A nanobody against a Bacillota VRR-NUC domain-containing protein

The binder covers a patch of helices, strands and loops on this VRR-NUC domain-containing protein, where aspartates lie among aromatic and aliphatic side chains. All structures and outcomes here come from computation, and none from measurement.

Target: MRERDVEQYLKKQIKDRGGKSWKWTSPGVRGVPDQILTLPNGLVVFVEVKEENGRLRPDQQRVLDVLDALNQDTYVVYGKEGVDNLICDLEAWGMFDNGAR

Starting nanobody: QVQLVESGGGLVQAGGSLRLSCAASGIISILSNMGWYRQAPGKERELVAGILLNTGRTYYADSVKGRFTISRDNAKNTVYLQMNSLKPEDTAVYYCAARKNRDANGYYWGQGTQVTVSS

Structure prediction before any mutation:
């Protein structure tokens, strides 16, 4: 799958479970994660999408490091399998449960 | 490379307790979360409990909420699963797993430890 196909697969998987995946662009800051996920439990997840054989660029790595240091939920997904693993993690972590704590 | 070693499994009567341990070794700074999965015969592997290593946020499957507690000892790079009020349905091989930082495709797995709960 090309990166664009992986991105669209992610968007569908999130939408099917009550969330929304938003394309993130940040003028003046290179390397922000490709997608912001807003999830039914009220939490946000930042996702960089890569094709199966893709690699993080150094600027992408630096932005993800900043988000990690600020205790944000971040992921990098490689190919369809990466998306499937992310969805499994989010399901397991209750991220698609409605926000009735 | 990261290696995960489980211990603490065994046979216990229903209503009893067990404490599982998972010690992580190697380049552990690359791990973002750790958790316990279980697999009963003929069933798919399922996440039972997990912990985010940065924030300490925990998650539990509905079937174990209130009975199981995940915790960690950062000094020993060890994650524990305290299992109380055990039921026969908890019988499974329990696996420790850790995710490589940010990489949904990069999991490390232990060899598994058997937990058997008898009536």
């Amino acid at each position: 799958m090309r990166e664009r196909d992986v991105e669209q697969y992610l968007k569908k998987q999130i939408k099917d479970r009550g969330g929304k995946s938003w394309k993130w662009t940040s003028p003046g800051v290179r390397g922000v994660p490709d997608q912001i996920l807003t999830l039914p439990n009220g939490l946000v997840v930042f996702v960089e999408v890569k094709e199966e054989n893709g690699r993080l660029r150094p600027d992408q790595q630096r932005v993800l490091d900043v988000l990690d240091a600020l205790n944000q939920d971040t992921y990098v997904v490689y190919g369809k399998e990466g998306v499937d693993n992310l969805i499994c993690d989010l399901e397991a972590w209750g991220m698609f449960d409605n926000g009735a704590r | 490379q990261v290696q995960l070693v489980e211990s603490g499994g065994g046979l216990v009567q229903a209503g009893g307790s067990l404490r599982l341990s998972c010690a992580a070794s190697g380049i552990i700074s690359i791990l973002s979360n750790m958790g316990w999965y279980r697999q009963a015969p003929g069933k798919e592997r399922e996440l039972v409990a997990g912990i985010l290593l940065n924030t300490g946020r925990t998650y539990y499957a509905d079937s174990v909420k209130g009975r199981f507690t995940i915790s960690r000892d950062n000094a020993k790079n060890t994650v524990y699963l305290q299992m109380n009020s055990l039921k026969p349905e908890d019988t499974a091989v329990y696996y420790c797993a850790a995710r490589k930082n940010r990489d949904a495709n990069g999991y490390y797995w232990g060899q598994g430890t058997q937990v058997t709960v008898s009536s």

Numbering runs sequentially along each chain and follows no antibody scheme. Every replacement is made in the nanobody, and each round is compared with the current lead, initially the starting design.

1. What does R57N do in CDR2? Arg57 forms a salt bridge with the target's Asp73. The replacement is predicted to diminish binding. No reliable pose emerges, but asparagine is probably too short to reach the target as arginine does.

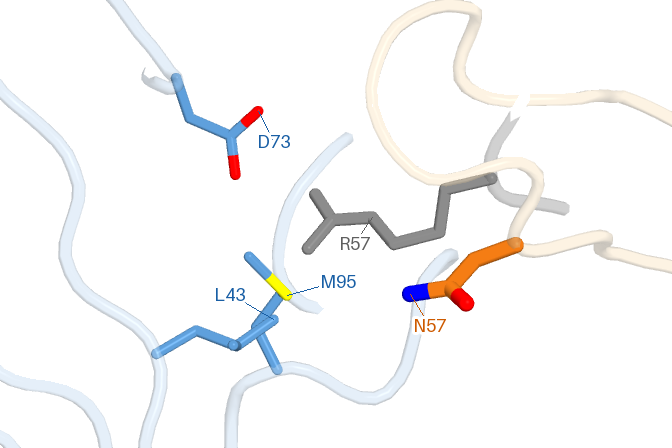
R57N near target Leu43, Asp73 and Met95, with the old side chain gray, the new one orange and target residues blue. Throughout, dashed lines are the polar contacts of just the one model drawn; the description keeps to bonds found in a majority of the models.

2. How do D103Q and N105K fare together in CDR3? Asp103 rests against the target's Tyr78, while Asn105 hydrogen-bonds to the backbone of Tyr78 and Gly82. The pair comes out behind in the prediction. The complex is uncertain, and neither replacement can be blamed individually.

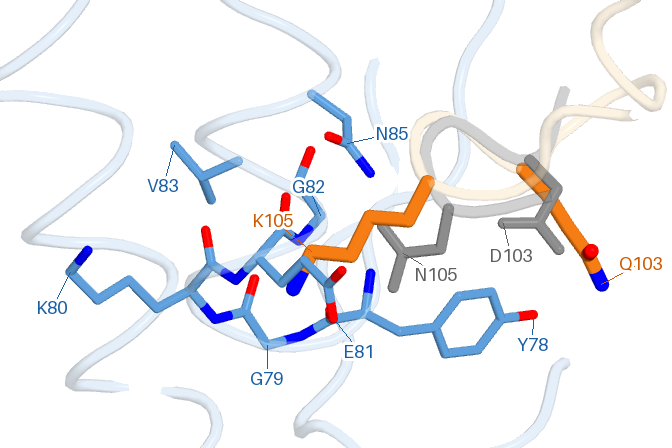
D103Q and N105K laid onto the earlier design's pose, near target Tyr78, Gly82 and Asn85.

3. Can lysine stand in for arginine in R102K? In CDR3, Arg102 forms salt bridges with the target's Asp65 and Asp68, lies against Leu64, Thr74, Tyr75 and Val76, and pairs its backbone with Val76. Lysine is expected to reduce affinity. Its placement is unresolved, but charge alone seems insufficient: arginine's broad guanidinium group may be needed to span the aspartates.

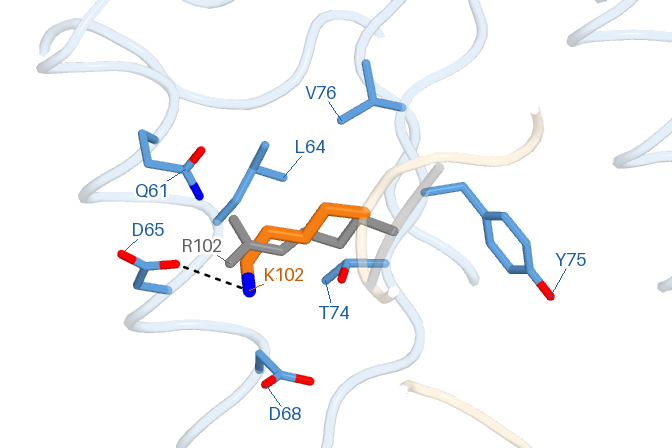
R102K near target Leu64, Asp65, Asp68 and Val76.

4. What about I51L with R102F? Ile51 in CDR2 only grazes the target's Trp93, whereas Arg102 engages Asp65 and Asp68. This combination is predicted to diminish binding and gives no dependable pose. Phenylalanine cannot form salt bridges, a plausible cause, though I51L may contribute.

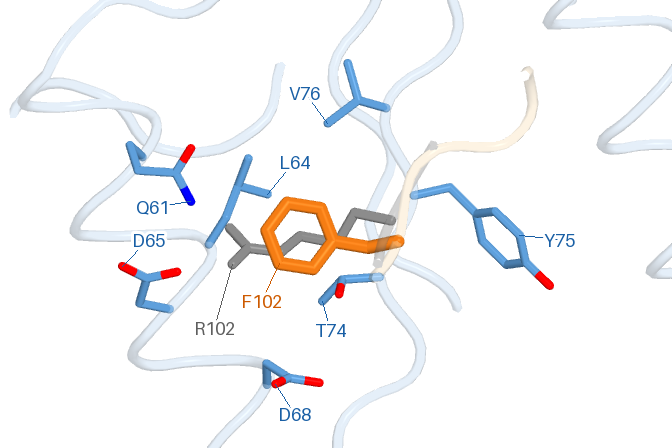
R102F near target Leu64, Asp65, Asp68 and Tyr75.

5. What happens with N105D alone? Asn105 hydrogen-bonds to the target backbone at Tyr78 and Gly82. In the prediction, aspartate comes out behind. The pose is unsettled, but a likely reason is that a carboxylate cannot donate hydrogen bonds as the amide can.

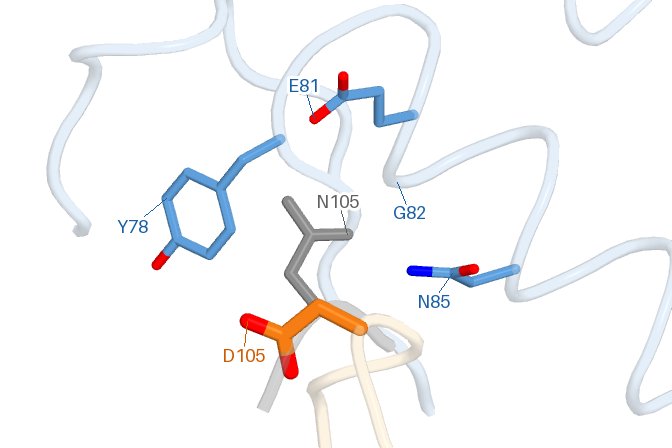
N105D near target Tyr78, Glu81, Gly82 and Asn85.

6. How does CDR3 respond to R99N? Arg99 leans on the target's Tyr75 and forms a salt bridge with Asp89. The change is expected to reduce affinity. There is no trustworthy structure to inspect, though a short, neutral side chain would give up the salt bridge.

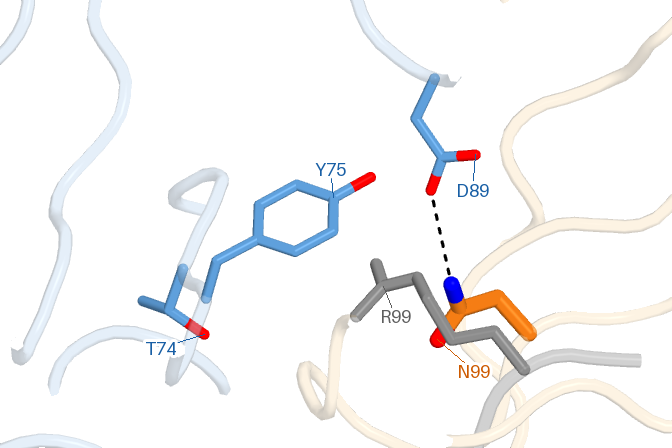
R99N near target Thr74, Tyr75 and Asp89.

7. Does R102W suit this site? Arg102 combines packing around the target's Leu64 and Val76 with charge pairing to Asp65 and Asp68. Tryptophan is predicted to diminish binding. Again the pose is doubtful, and ring surface apparently cannot substitute for the guanidinium group.

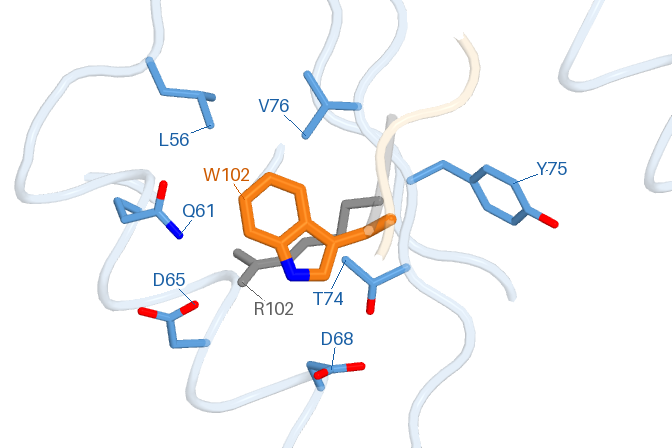
R102W near target Asp65, Asp68, Tyr75 and Val76.

8. What follows from R57Y with K100N? Arg57 pairs with the target's Asp73, and Lys100 in CDR3 has no stable contact. Together they are predicted to boost binding, and both enter the current lead. Tyr57 settles against the target's Leu43 and Met95 and hydrogen-bonds to the Trp93 backbone, while Asn100 makes no lasting contact. The binder's Leu52 gains Met95 and its Asn54 gains Gln72, although Arg102 loses Thr74, Tyr75 and its backbone bond to Val76. A ring on a hydrophobic patch is a plausible explanation, but the two replacements are not tested apart.

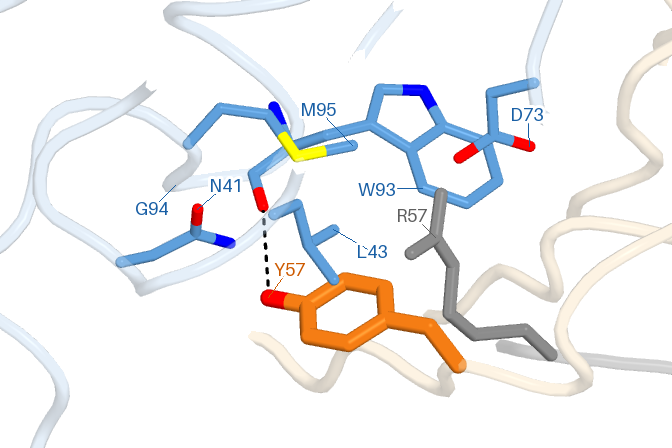
R57Y near target Leu43, Asp73, Trp93 and Met95.

9. What does A104P do to CDR3? Ala104 makes a backbone hydrogen bond with the target's Val76. Proline is expected to enhance affinity greatly and is carried forward. Pro104 sits against the target's Tyr78, and the binder's Asn101 and Arg102 gain packing on Tyr75 and Val76 respectively, while Arg99, Asn105 and Tyr107 each give up some contact. Proline lacks a backbone NH, but it pairs well with aromatic rings and may stiffen the loop in a suitable shape.

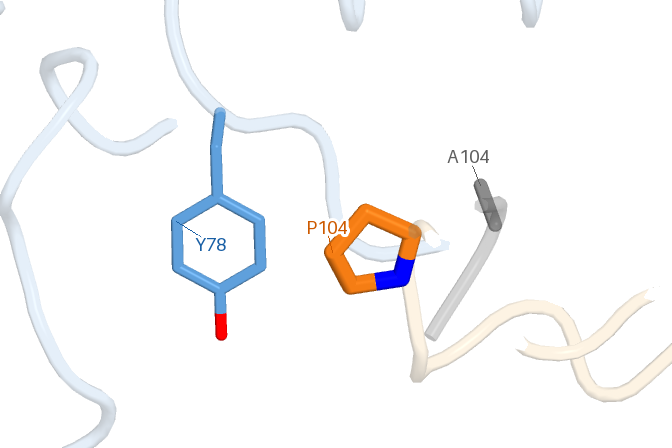
A104P beside target Tyr78, with the old binder laid onto the new pose.

10. What if R102D reverses the charge? Arg102 now touches the target's Leu64 and Val76, hydrogen-bonds to the Leu64 backbone, and retains its salt bridges with Asp65 and Asp68. The variant comes out far behind in the prediction. Asp102 hydrogen-bonds to Thr74 and touches Val76, but the salt bridges vanish, and the binder's Asn54 and Asn101 lose contacts too. As with the other replacements here, losing arginine's fit to the acidic helix is the likely cost.

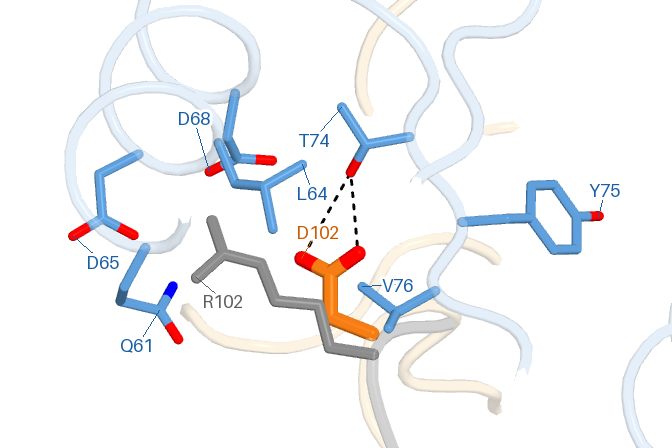
R102D near target Asp65, Asp68, Thr74 and Val76.

11. How much does Y107D matter? Tyr107 in CDR3 hydrogen-bonds to the target's Asp89. Predicted binding is essentially unchanged, and the current lead keeps its tyrosine. Asp107 finds no steady partner, and the binder's Asn101 loses its bond to the Thr74 backbone, suggesting that these contacts contribute little.

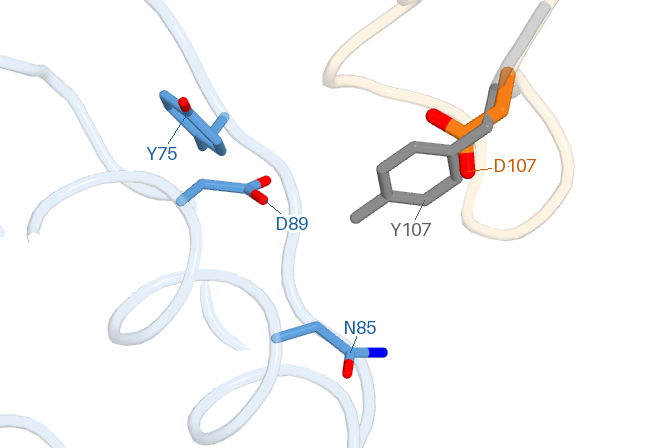
Y107D near target Tyr75, Asn85 and Asp89.

12. What is the effect of Y57D? Tyr57 covers the target's Leu43 and Met95 and hydrogen-bonds to Asn41 and the Trp93 backbone. Aspartate is predicted to diminish binding sharply. Asp57 has no persistent contact, and the binder's Asn54 loses its bond to Asp68 and its packing on Gln72, although Leu47 picks up Ala92. Like asparagine, aspartate seems too short and polar for this position.

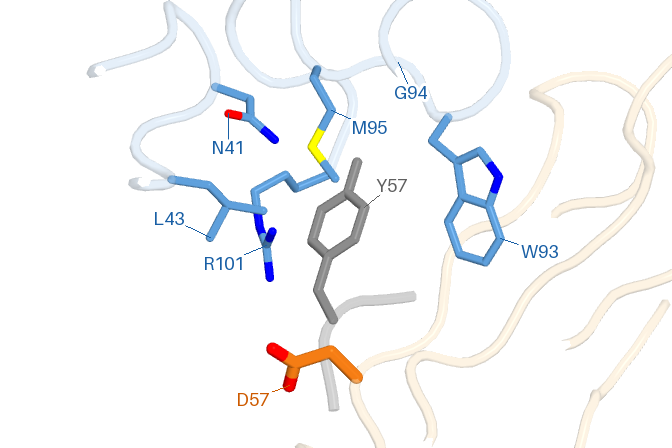
Y57D near target Asn41, Leu43, Trp93 and Met95.

13. How does N33R play out in CDR1? Asn33 rests on the target's Trp93. Arginine is expected to reduce affinity substantially. Yet Arg33 forms salt bridges with Asp73 and Asp89, hydrogen-bonds to Tyr75 and lies against Tyr75 and Trp93, and the binder's Ser32 and Tyr37 gain contacts as well. Meanwhile its Asn54 loses Asp68 and Gln72. The contacts do not fully explain the result, but the long side chain may displace CDR2.

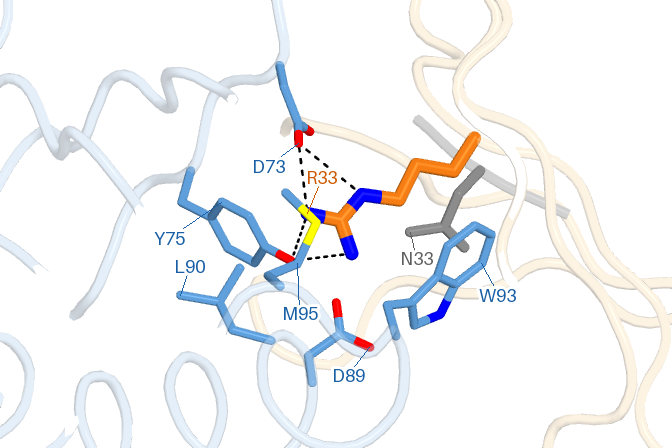
N33R near target Asp73, Tyr75, Asp89 and Trp93.

14. And N33K with L52P? Asn33 touches the target's Trp93, and Leu52 in CDR2 contacts Trp93 and Met95. The prediction puts this pair far behind, with no credible pose. Lysine may crowd the site, or proline may distort CDR2 and remove leucine's packing; their effects cannot be separated.

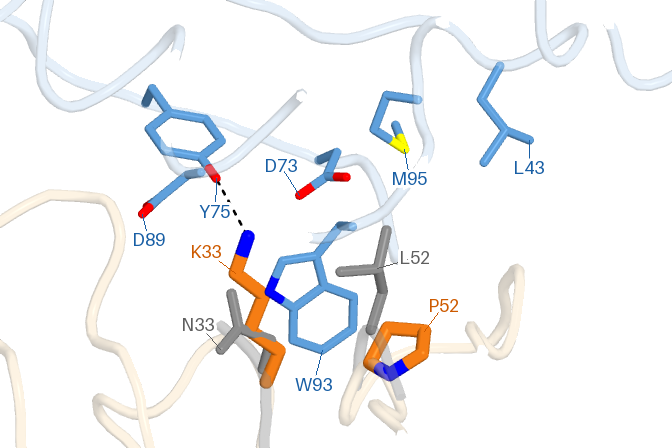
N33K and L52P near target Asp73, Trp93 and Met95.

15. What comes of removing a methyl group with T55S? Thr55 in CDR2 just brushes the target's Asn71 and Asp73. Serine is predicted to boost binding and joins the current lead. Ser55 hydrogen-bonds to Asp73 through both side chain and backbone, and the binder's Leu52 now touches Asp73 too. The smaller residue probably lets the loop approach the carboxylate more closely.

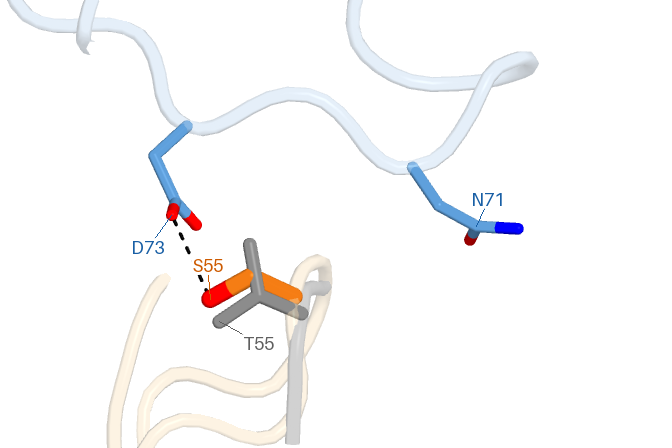
T55S near target Asn71 and Asp73.

16. Where does Y59E leave the design? Tyr59 in CDR2 lies over the target's Trp93 and Gly94. Glutamate is expected to reduce affinity by a wide margin. Glu59 still touches Trp93 but sits near the target's like-charged Asp97, while the binder's Ser55 loses its backbone bond to Asp73 and Tyr107 its bond to Asp89. Repulsion and lost aromatic packing are the likely causes.

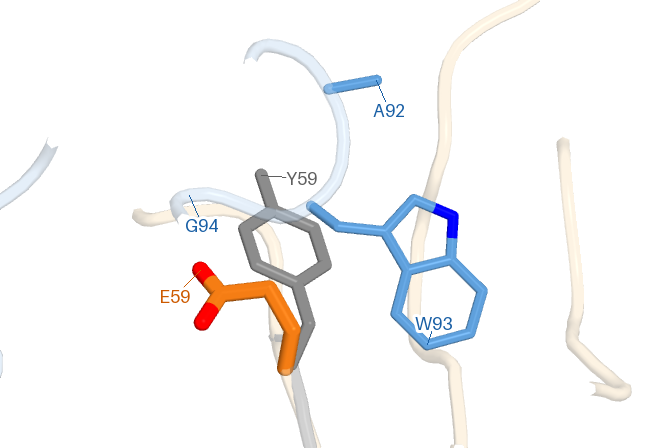
Y59E near target Ala92, Trp93 and Gly94.

The best design overall comes from round 15 and carries T55S, R57Y, K100N and A104P. Its interface is modelled with confidence, and it comes out far ahead of the start in the prediction.

Final nanobody: QVQLVESGGGLVQAGGSLRLSCAASGIISILSNMGWYRQAPGKERELVAGILLNSGYTYYADSVKGRFTISRDNAKNTVYLQMNSLKPEDTAVYYCAARNNRDPNGYYWGQGTQVTVSS

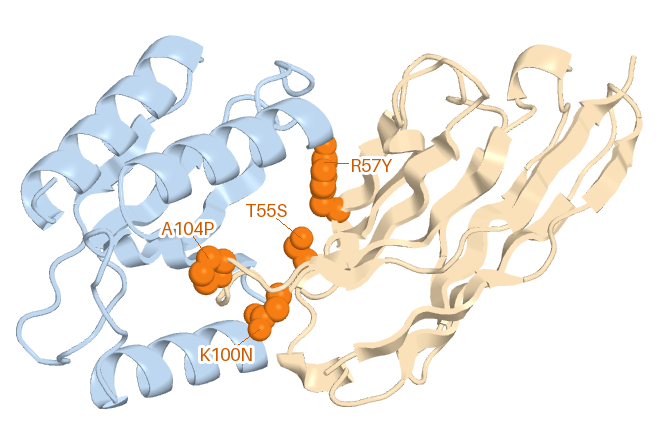
The final complex, with the target pale blue, the binder pale orange and side chains that differ from the start as orange spheres.

What does this target want from a binder? The predictions favor arginine at binder position 102, facing the target's Asp65 and Asp68, and proline at 104, against Tyr78. They favor covering the target's Leu43, Trp93 and Met95 patch with hydrophobic and aromatic side chains, supplied here by Leu52, Tyr57 and Tyr59. Small polar residues suit the neighboring surface, with Ser55 bonding to the target's Asp73 and Asn54 to Asp68 and Gln72. Position 107 appears more tolerant.

The predictions disfavor lysine, aromatics or aspartate at 102, short polar residues at 57, glutamate at 59, and arginine at 33, despite its added salt bridges. In the starting design they also favor keeping Arg99 and Asn105 over asparagine and aspartate respectively.